The target is a YdhG-like domain-containing protein from Alphaproteobacteria.

Target sequence: MTDPLADPPFIDPQVARRFAEFPVELRAGLLELRAMIFAVAARLPEIGRIEETLKWGQPAYLTPETKAGSTLRLGMPKTGGFAIYAHCQSRIIPTFRDRFPQDFTYEGNRAVLFEPGAALPEDKLSFLIAHALRYHLRQSRAS

Starting minibinder sequence: GWRAALRELERVLDPKKRDQELIELLLEVEEAARDADEATRERIAGLFEEMVEHARAGRDEEFRAVLRRLQ

Here is the predicted structure of the unmutated complex.
């Protein structure tokens, strides 16, 4: 068992505060998604440094040195639960849905939705995350 | 500049009006501004300042008109 709060440690106290403000039943899942984003980024040296910040109150993940990625965001959909968001005009969510049409719940072309306590299959979600973080690289467009 | 105007917009915009479509558009404009020349950054800053003024005054139609100019 891992400690998602420590992996990796927060650098930006405003982001740390935002995670602490999520309802407790959602926080573990959001921290697990966070850990996956950093784990995938660590395996992709071509994207350079990943930046964690807040955008419009949402934890957001960018690649400022290389501009390789399309911004991922974490948050709470109005329908309840928690979510990972990608830009709705990108192919990120549609491509993921085409590959895993029955494994997840989706909100349009912008989000994968999760219930509190949902299992978060890292192998499948890493595909989504890697696609987003490399979105503007030529090999990310091979699909 | 444009960063200060964007931070002010984030501060004043009603959370109920922060739908995902608006957030996505504003994130795209922010990325474009970071790479833009100074004239383009000044234009973007002006548009954000107009949006701030309309947001503070509750002038939703005028806010949307500026938003359409960003698209």

Every structure and outcome here comes from computational prediction, and none has been measured.

## Variant 1: E24->D and E30->L

Both replacements lie in the binder's helix 2. E24 forms salt bridges with target R73 and R110, touches target H87 and hydrogen-bonds to the backbone of target C88, while E30 pairs with target K55. The modelled interface deteriorates relative to the starting design, which remains the reference, meaning the best design so far. The variant cannot be placed reliably on the target. A shorter acid or the loss of a charge pair could be responsible.

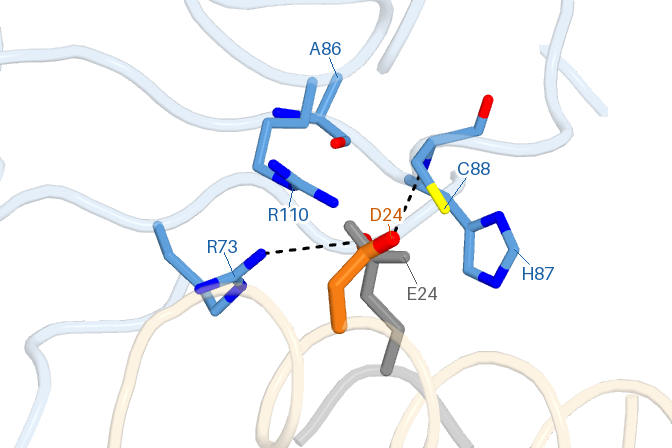
E24->D near target R73, H87, C88 and R110, with the old side chain gray, the new one orange and target residues blue. Here and below, any dashes link polar atoms that lie close in one sampled model; the description keeps to bonds found in a majority of the models.

## Variant 2: L27->W

Binder L27, in helix 2, rests against target K55, W56 and R73. The predicted effect of tryptophan is negative, and no dependable pose emerges. Both residues are hydrophobic, so the likely problem is fitting a large, rigid ring into a space that suits leucine.

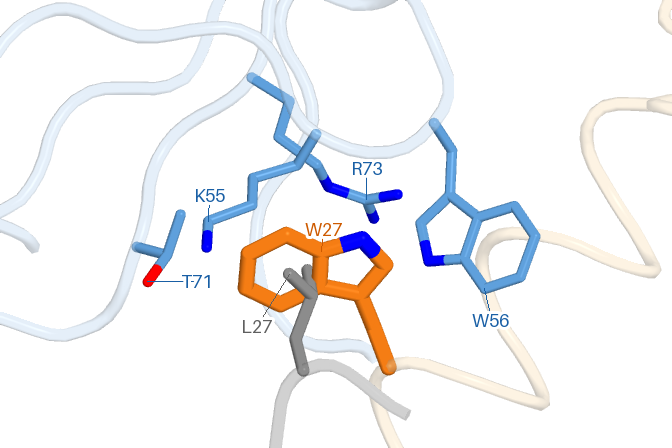
L27->W beside target K55, W56, T71 and R73.

## Variant 3: E21->K

Binder E21, also in helix 2, only grazes target R110. Reversing its charge is predicted to weaken binding greatly, and the binder's placement becomes uncertain. So slight a contact does not explain the loss, but charges act at a distance, and lysine may be repelled by target R73 and R110.

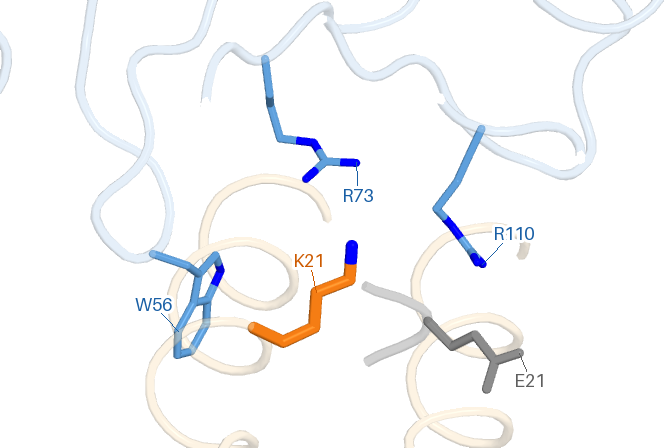
E21->K overlaid on the reference pose, with target W56, R73 and R110.

## Variant 4: E10->K and E24->D

In helix 1, binder E10 lies against target W56 and hydrogen-bonds to its backbone, while binder E24 bridges the two target arginines. The modelled interface deteriorates, leaving no trustworthy contacts to inspect. A lysine side chain cannot accept a hydrogen bond as glutamate does, which may matter, although its effect is not separated from that of D24.

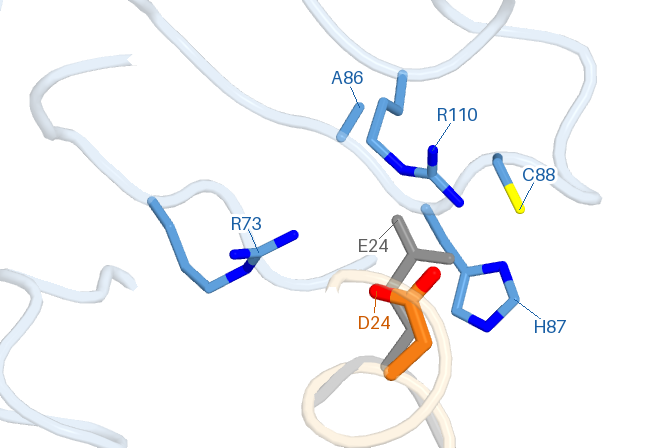
E24->D overlaid on the reference pose, near target R73, H87, C88 and R110.

## Variant 5: E10->V and I23->S

Binder E10 and I23 meet target W56 from different helices, and I23 also reaches target R73. This pair is predicted to weaken binding, with no settled pose. Valine lacks glutamate's hydrogen-bonding group and serine offers little hydrophobic surface, so either could loosen the hold on the tryptophan.

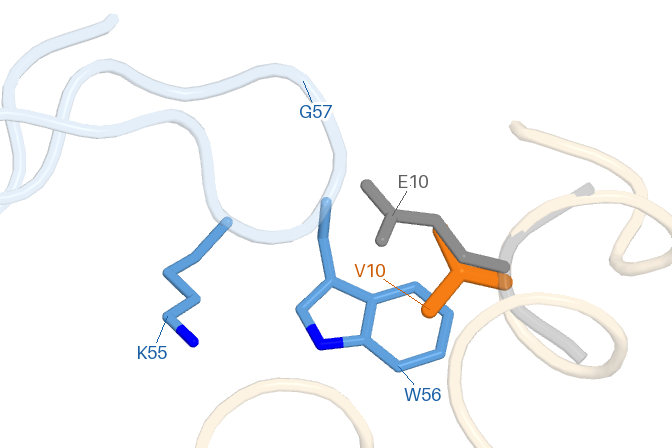
E10->V overlaid on the reference pose, with target K55, W56 and G57.

## Variant 6: L27->A and E28->L

Binder L27 contacts target K55, W56 and R73, and its neighbor E28 leans on target H87. The predicted effect is negative, and the new arrangement is unclear. Alanine probably leaves much of leucine's space empty, though the replacement at 28 may also contribute.

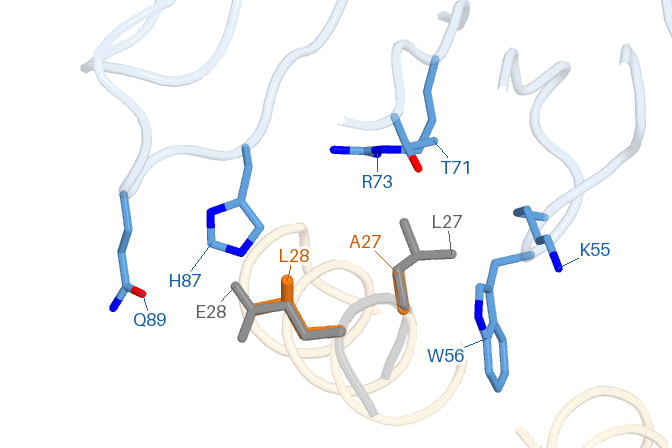
L27->A and E28->L overlaid on the reference pose, near target K55, W56, R73 and H87.

## Variant 7: E21->I and E30->A

Two helix 2 acids become nonpolar: E21, at the fringe of target R110, and E30, the partner of target K55. The modelled interface deteriorates, and the binder has no well-defined position. Removing two negative charges plausibly reduces attraction to this positively charged patch.

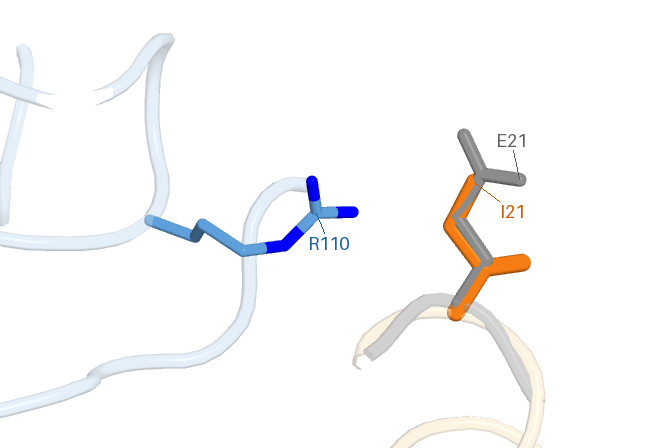
E21->I overlaid on the reference pose, beside target R110.

## Variant 8: R18->L

Binder R18 sits in the loop between helices 1 and 2, against target W56. With leucine the modelled interface improves, and this variant becomes the reference. L18 keeps the tryptophan contact, and binder P15 now meets target G57. A compact hydrocarbon side chain probably suits the ring's surroundings better, and it removes a positive charge near a basic surface.

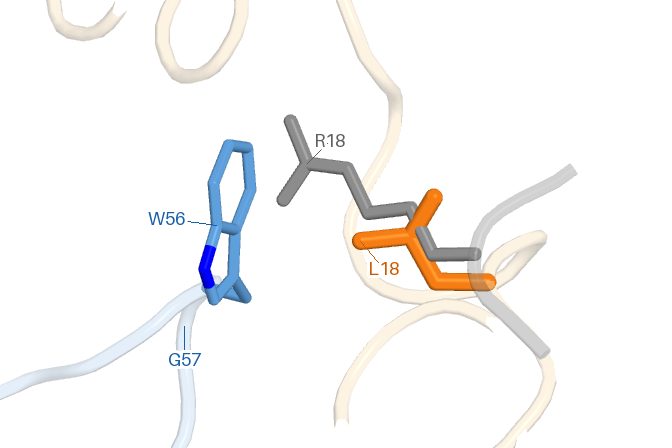
R18->L beside target W56 and G57.

## Variant 9: L18->Y and Q20->T

Binder L18 touches target W56, while Q20 in helix 2 hydrogen-bonds to target R73 and contacts target Y85 and R110. The predicted effect is strongly negative, and no reliable complex results. Tyrosine may crowd the tryptophan, and threonine may be too short to reach glutamine's partners.

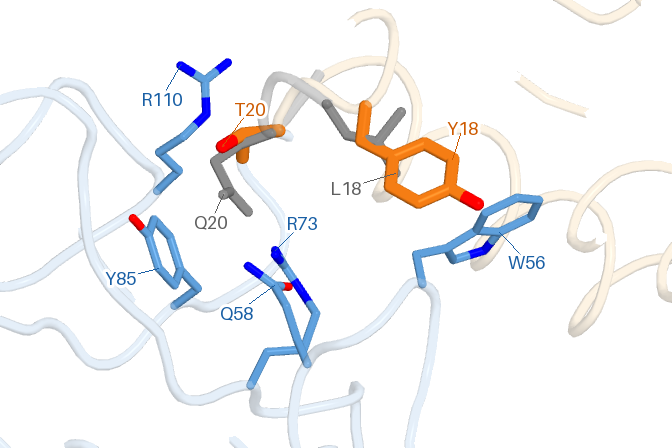
L18->Y and Q20->T among target W56, Q58, R73, Y85 and R110.

## Variant 10: E24->D and E28->V

Binder E24 engages target R73, R110, H87 and C88, and binder E28 hydrogen-bonds to target H87. Together the replacements are predicted to strengthen binding, and both enter the reference. D24 keeps both salt bridges but loses the backbone hydrogen bond, while V28 settles against target Q89. Target R73 now touches binder L27 instead of I23, and L27 leaves target K55.

Aspartate at 24 also appears in variants 1 and 4. Their losses may therefore reflect the accompanying replacements or the earlier background, and the gain here cannot be assigned to either residue alone.

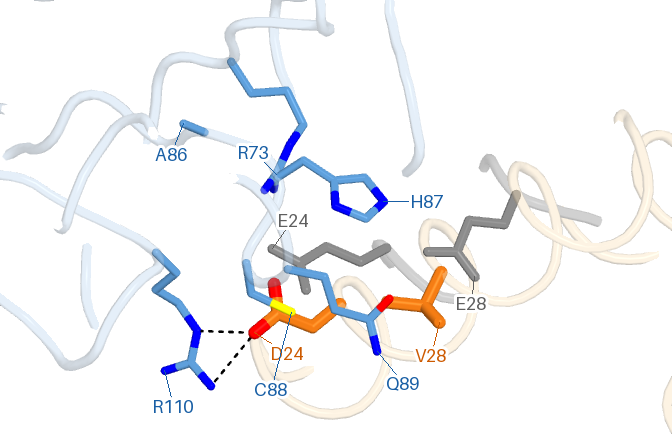
E24->D and E28->V near target R73, H87, C88, Q89 and R110.

## Variant 11: E10->D and L27->A

Binder E10 holds the backbone of target W56, and binder L27 lies against target W56 and R73. When both are shortened, the modelled interface deteriorates. D10 preserves the old contacts, whereas A27 loses both partners and merely brushes target H87. Binder Q20 also shifts its hydrogen bond from target R73 to Q58. Lost packing at 27 seems the likelier cause.

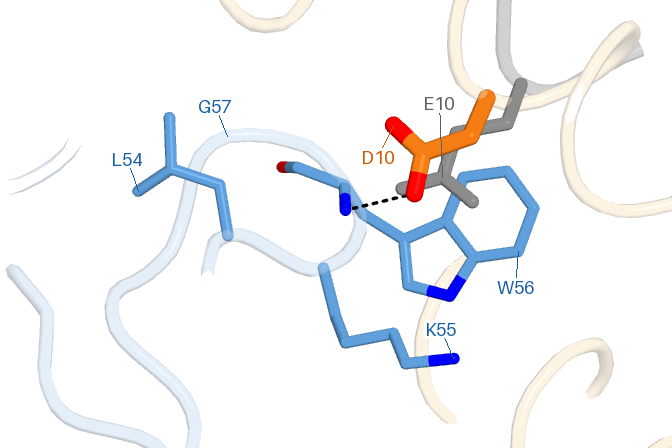
E10->D beside target L54, K55, W56 and G57.

## Variant 12: L18->K and E21->D

Binder L18 helps cover target W56, while binder E21 has only marginal contact with target R110. The pair is predicted to weaken binding sharply. D21 gains a salt bridge with that arginine, but K18 hardly reaches the tryptophan, and binder P15 leaves target G57. An added charge pair apparently cannot make up for looser hydrophobic packing in the loop.

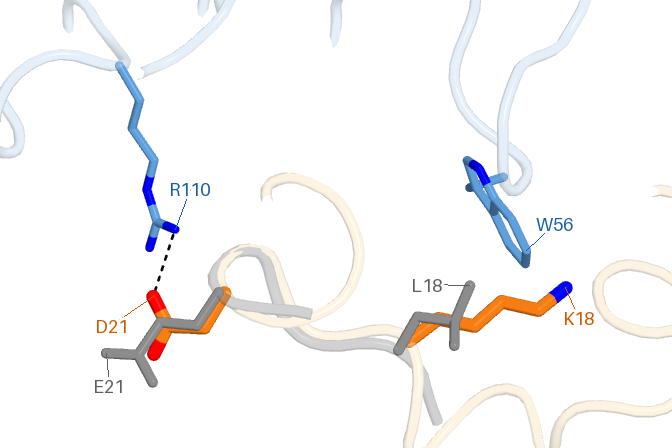
L18->K and E21->D with target W56 and R110.

## Variant 13: L13->V

In the current reference, the binder's loop residue L13 only skims target W56. The predicted effect of valine is positive, and it is carried forward. Although smaller, V13 makes fuller contact with the tryptophan, perhaps because branching close to the backbone fits this part of the loop better.

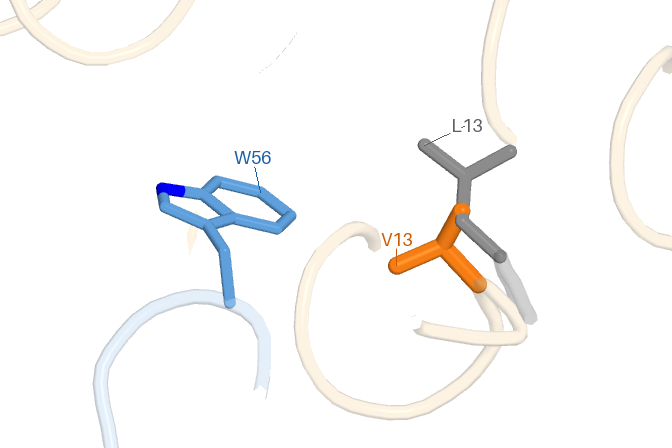
L13->V beside target W56.

## Variant 14: L9->M and E31->K

Binder L9 in helix 1 contacts target W56, and E31 in helix 2 lies just within reach of target H87 and H136. The modelled interface improves, making this the new reference. M9 retains the tryptophan contact, and K31 rests against target H87. Flexible methionine may fit the ring more closely, or the change at 31 may help; this pairing cannot distinguish the two.

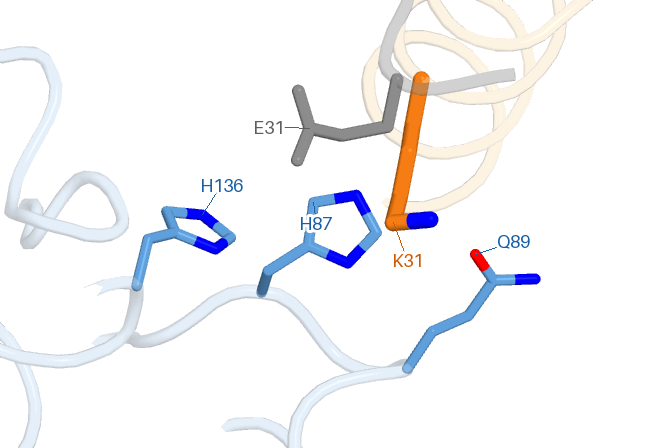
E31->K near target H87, Q89 and H136.

## Variant 15: P15->T and L26->M

Binder P15 in the loop touches target G57, and L26 in helix 2 touches target W56. These replacements are predicted to weaken binding. Both contacts survive, and T15 even adds one with the tryptophan, so the contacts do not explain the result. Proline's rigidity may help shape the loop.

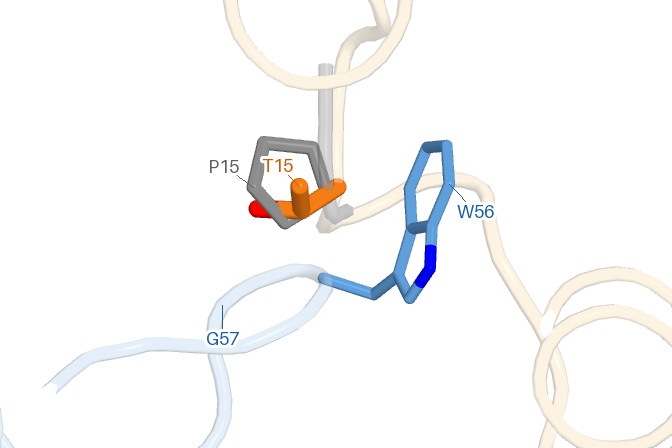
P15->T beside target W56 and G57.

## Variant 16: M9->R and E30->I

Binder M9 belongs to the cluster around target W56, and binder E30 forms the salt bridge with target K55. The modelled interface deteriorates severely, with no credible placement of the binder. Putting a charge into a hydrophobic cluster and removing a charge pair are both plausible causes.

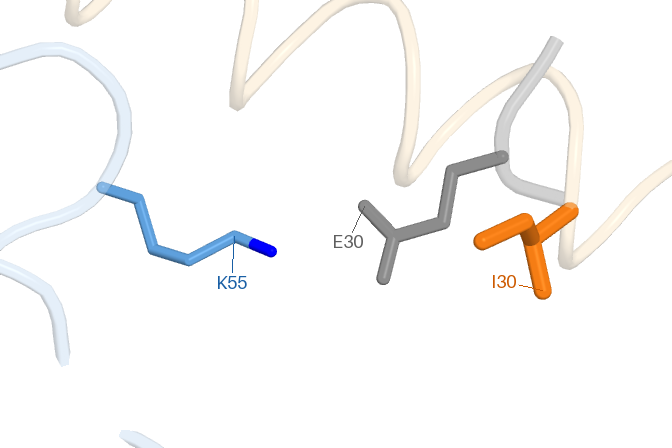
E30->I overlaid on the reference pose, beside target K55.

## Variant 17: I23->V and L27->G

In helix 2, binder I23 contacts target W56 and Q58. Binder L27 contacts target W56 and R73, and its backbone hydrogen-bonds to target H87. The predicted effect is markedly negative. V23 touches target W56 and R73, and binder Q20 and D24 gain polar contacts with that arginine, but G27 keeps only the backbone bond. Glycine probably leaves a gap and may also destabilize the helix.

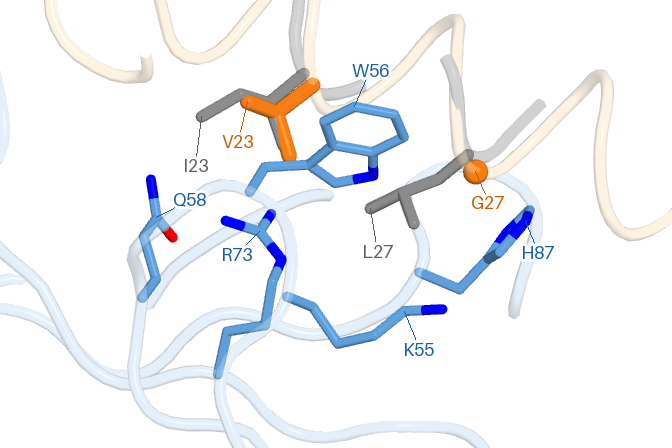
I23->V and L27->G among target K55, W56, Q58, R73 and H87.

## Variant 18: Q20->E and L27->E

Binder Q20 lies against target Y85 and R110, while binder L27 spans target W56 and R73. Two acids here are predicted to weaken binding substantially. Binder E20, E27 and D24 all form salt bridges with target R73, and E20 hydrogen-bonds to target Q58, but position 27 loses the tryptophan. Three acids around one arginine may repel each other, and stripping water from them is likely to be costly.

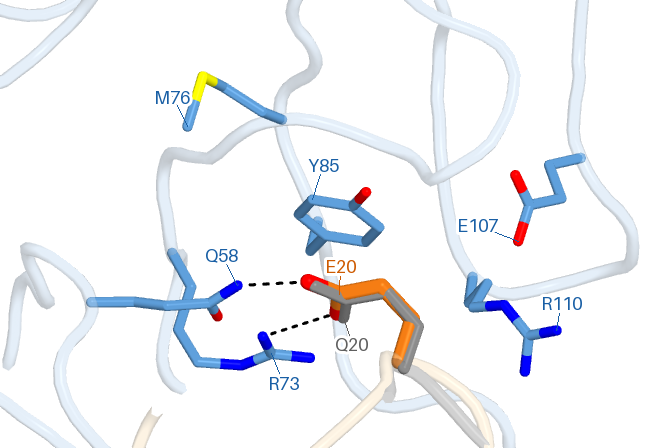
Q20->E near target Q58, R73, Y85 and R110.

## Variant 19: K31->A

Binder K31 rests on target H87. With alanine the modelled interface is essentially unchanged, and the reference keeps lysine. A31 scarcely reaches the histidine, so that contact seems dispensable. The gain in variant 14 may thus come from M9 or from removing E31.

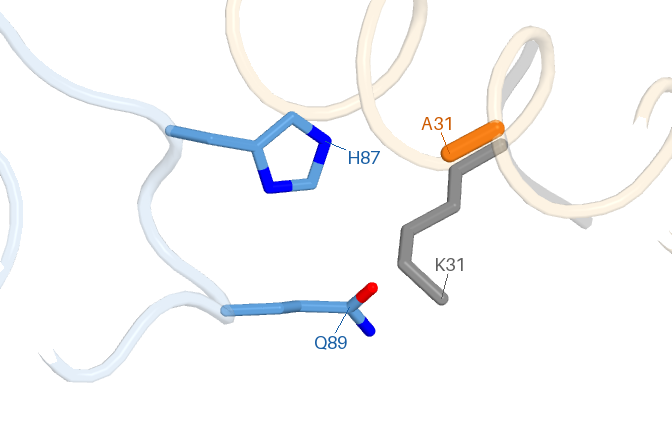
K31->A beside target H87 and Q89.

## The best design and what the target favors

The best design overall is variant 14, which carries L9->M, L13->V, R18->L, E24->D, E28->V and E31->K. Its interface is confidently modelled, and it is predicted to bind far better than the start.

Final sequence: GWRAALREMERVVDPKKLDQELIDLLLVVEKAARDADEATRERIAGLFEEMVEHARAGRDEEFRAVLRRLQ

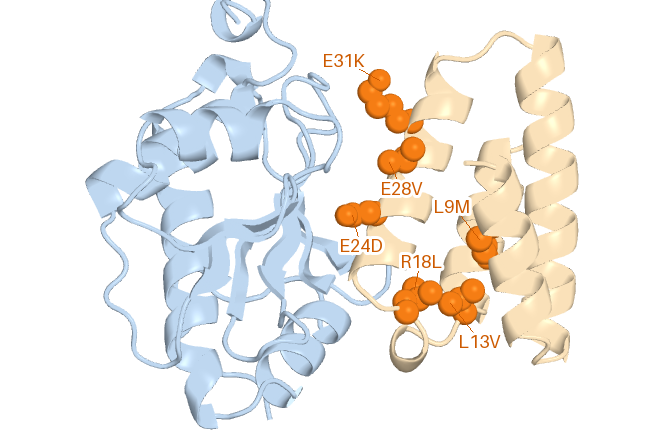
The final complex, with the target pale blue, the binder pale orange and side chains that differ from the start as orange spheres.

The predictions favor a close hydrophobic enclosure for target W56, built from binder L6, M9, V13, L18, I23, L26 and L27, with P15 against target G57. Fit appears to matter more than bulk: single replacements favor valine over leucine at 13, leucine over arginine at 18, and leucine over tryptophan at 27.

Around this core, the favored designs keep well-placed acids: E10 at the backbone of target W56, D24 and E21 toward target R110, and E30 opposite target K55. Only E21 among these is tested alone. Binder Q20 lies against target Y85 and R110, V28 meets target Q89, and position 31 accepts lysine or alanine.

The predictions disfavor lysine at 21 and, on the evidence of paired replacements, positive charges at 9, 10 or 18, smaller residues at 23, and tiny or acidic residues at 27. Above all, they argue against gaining salt bridges at the expense of packing around target W56.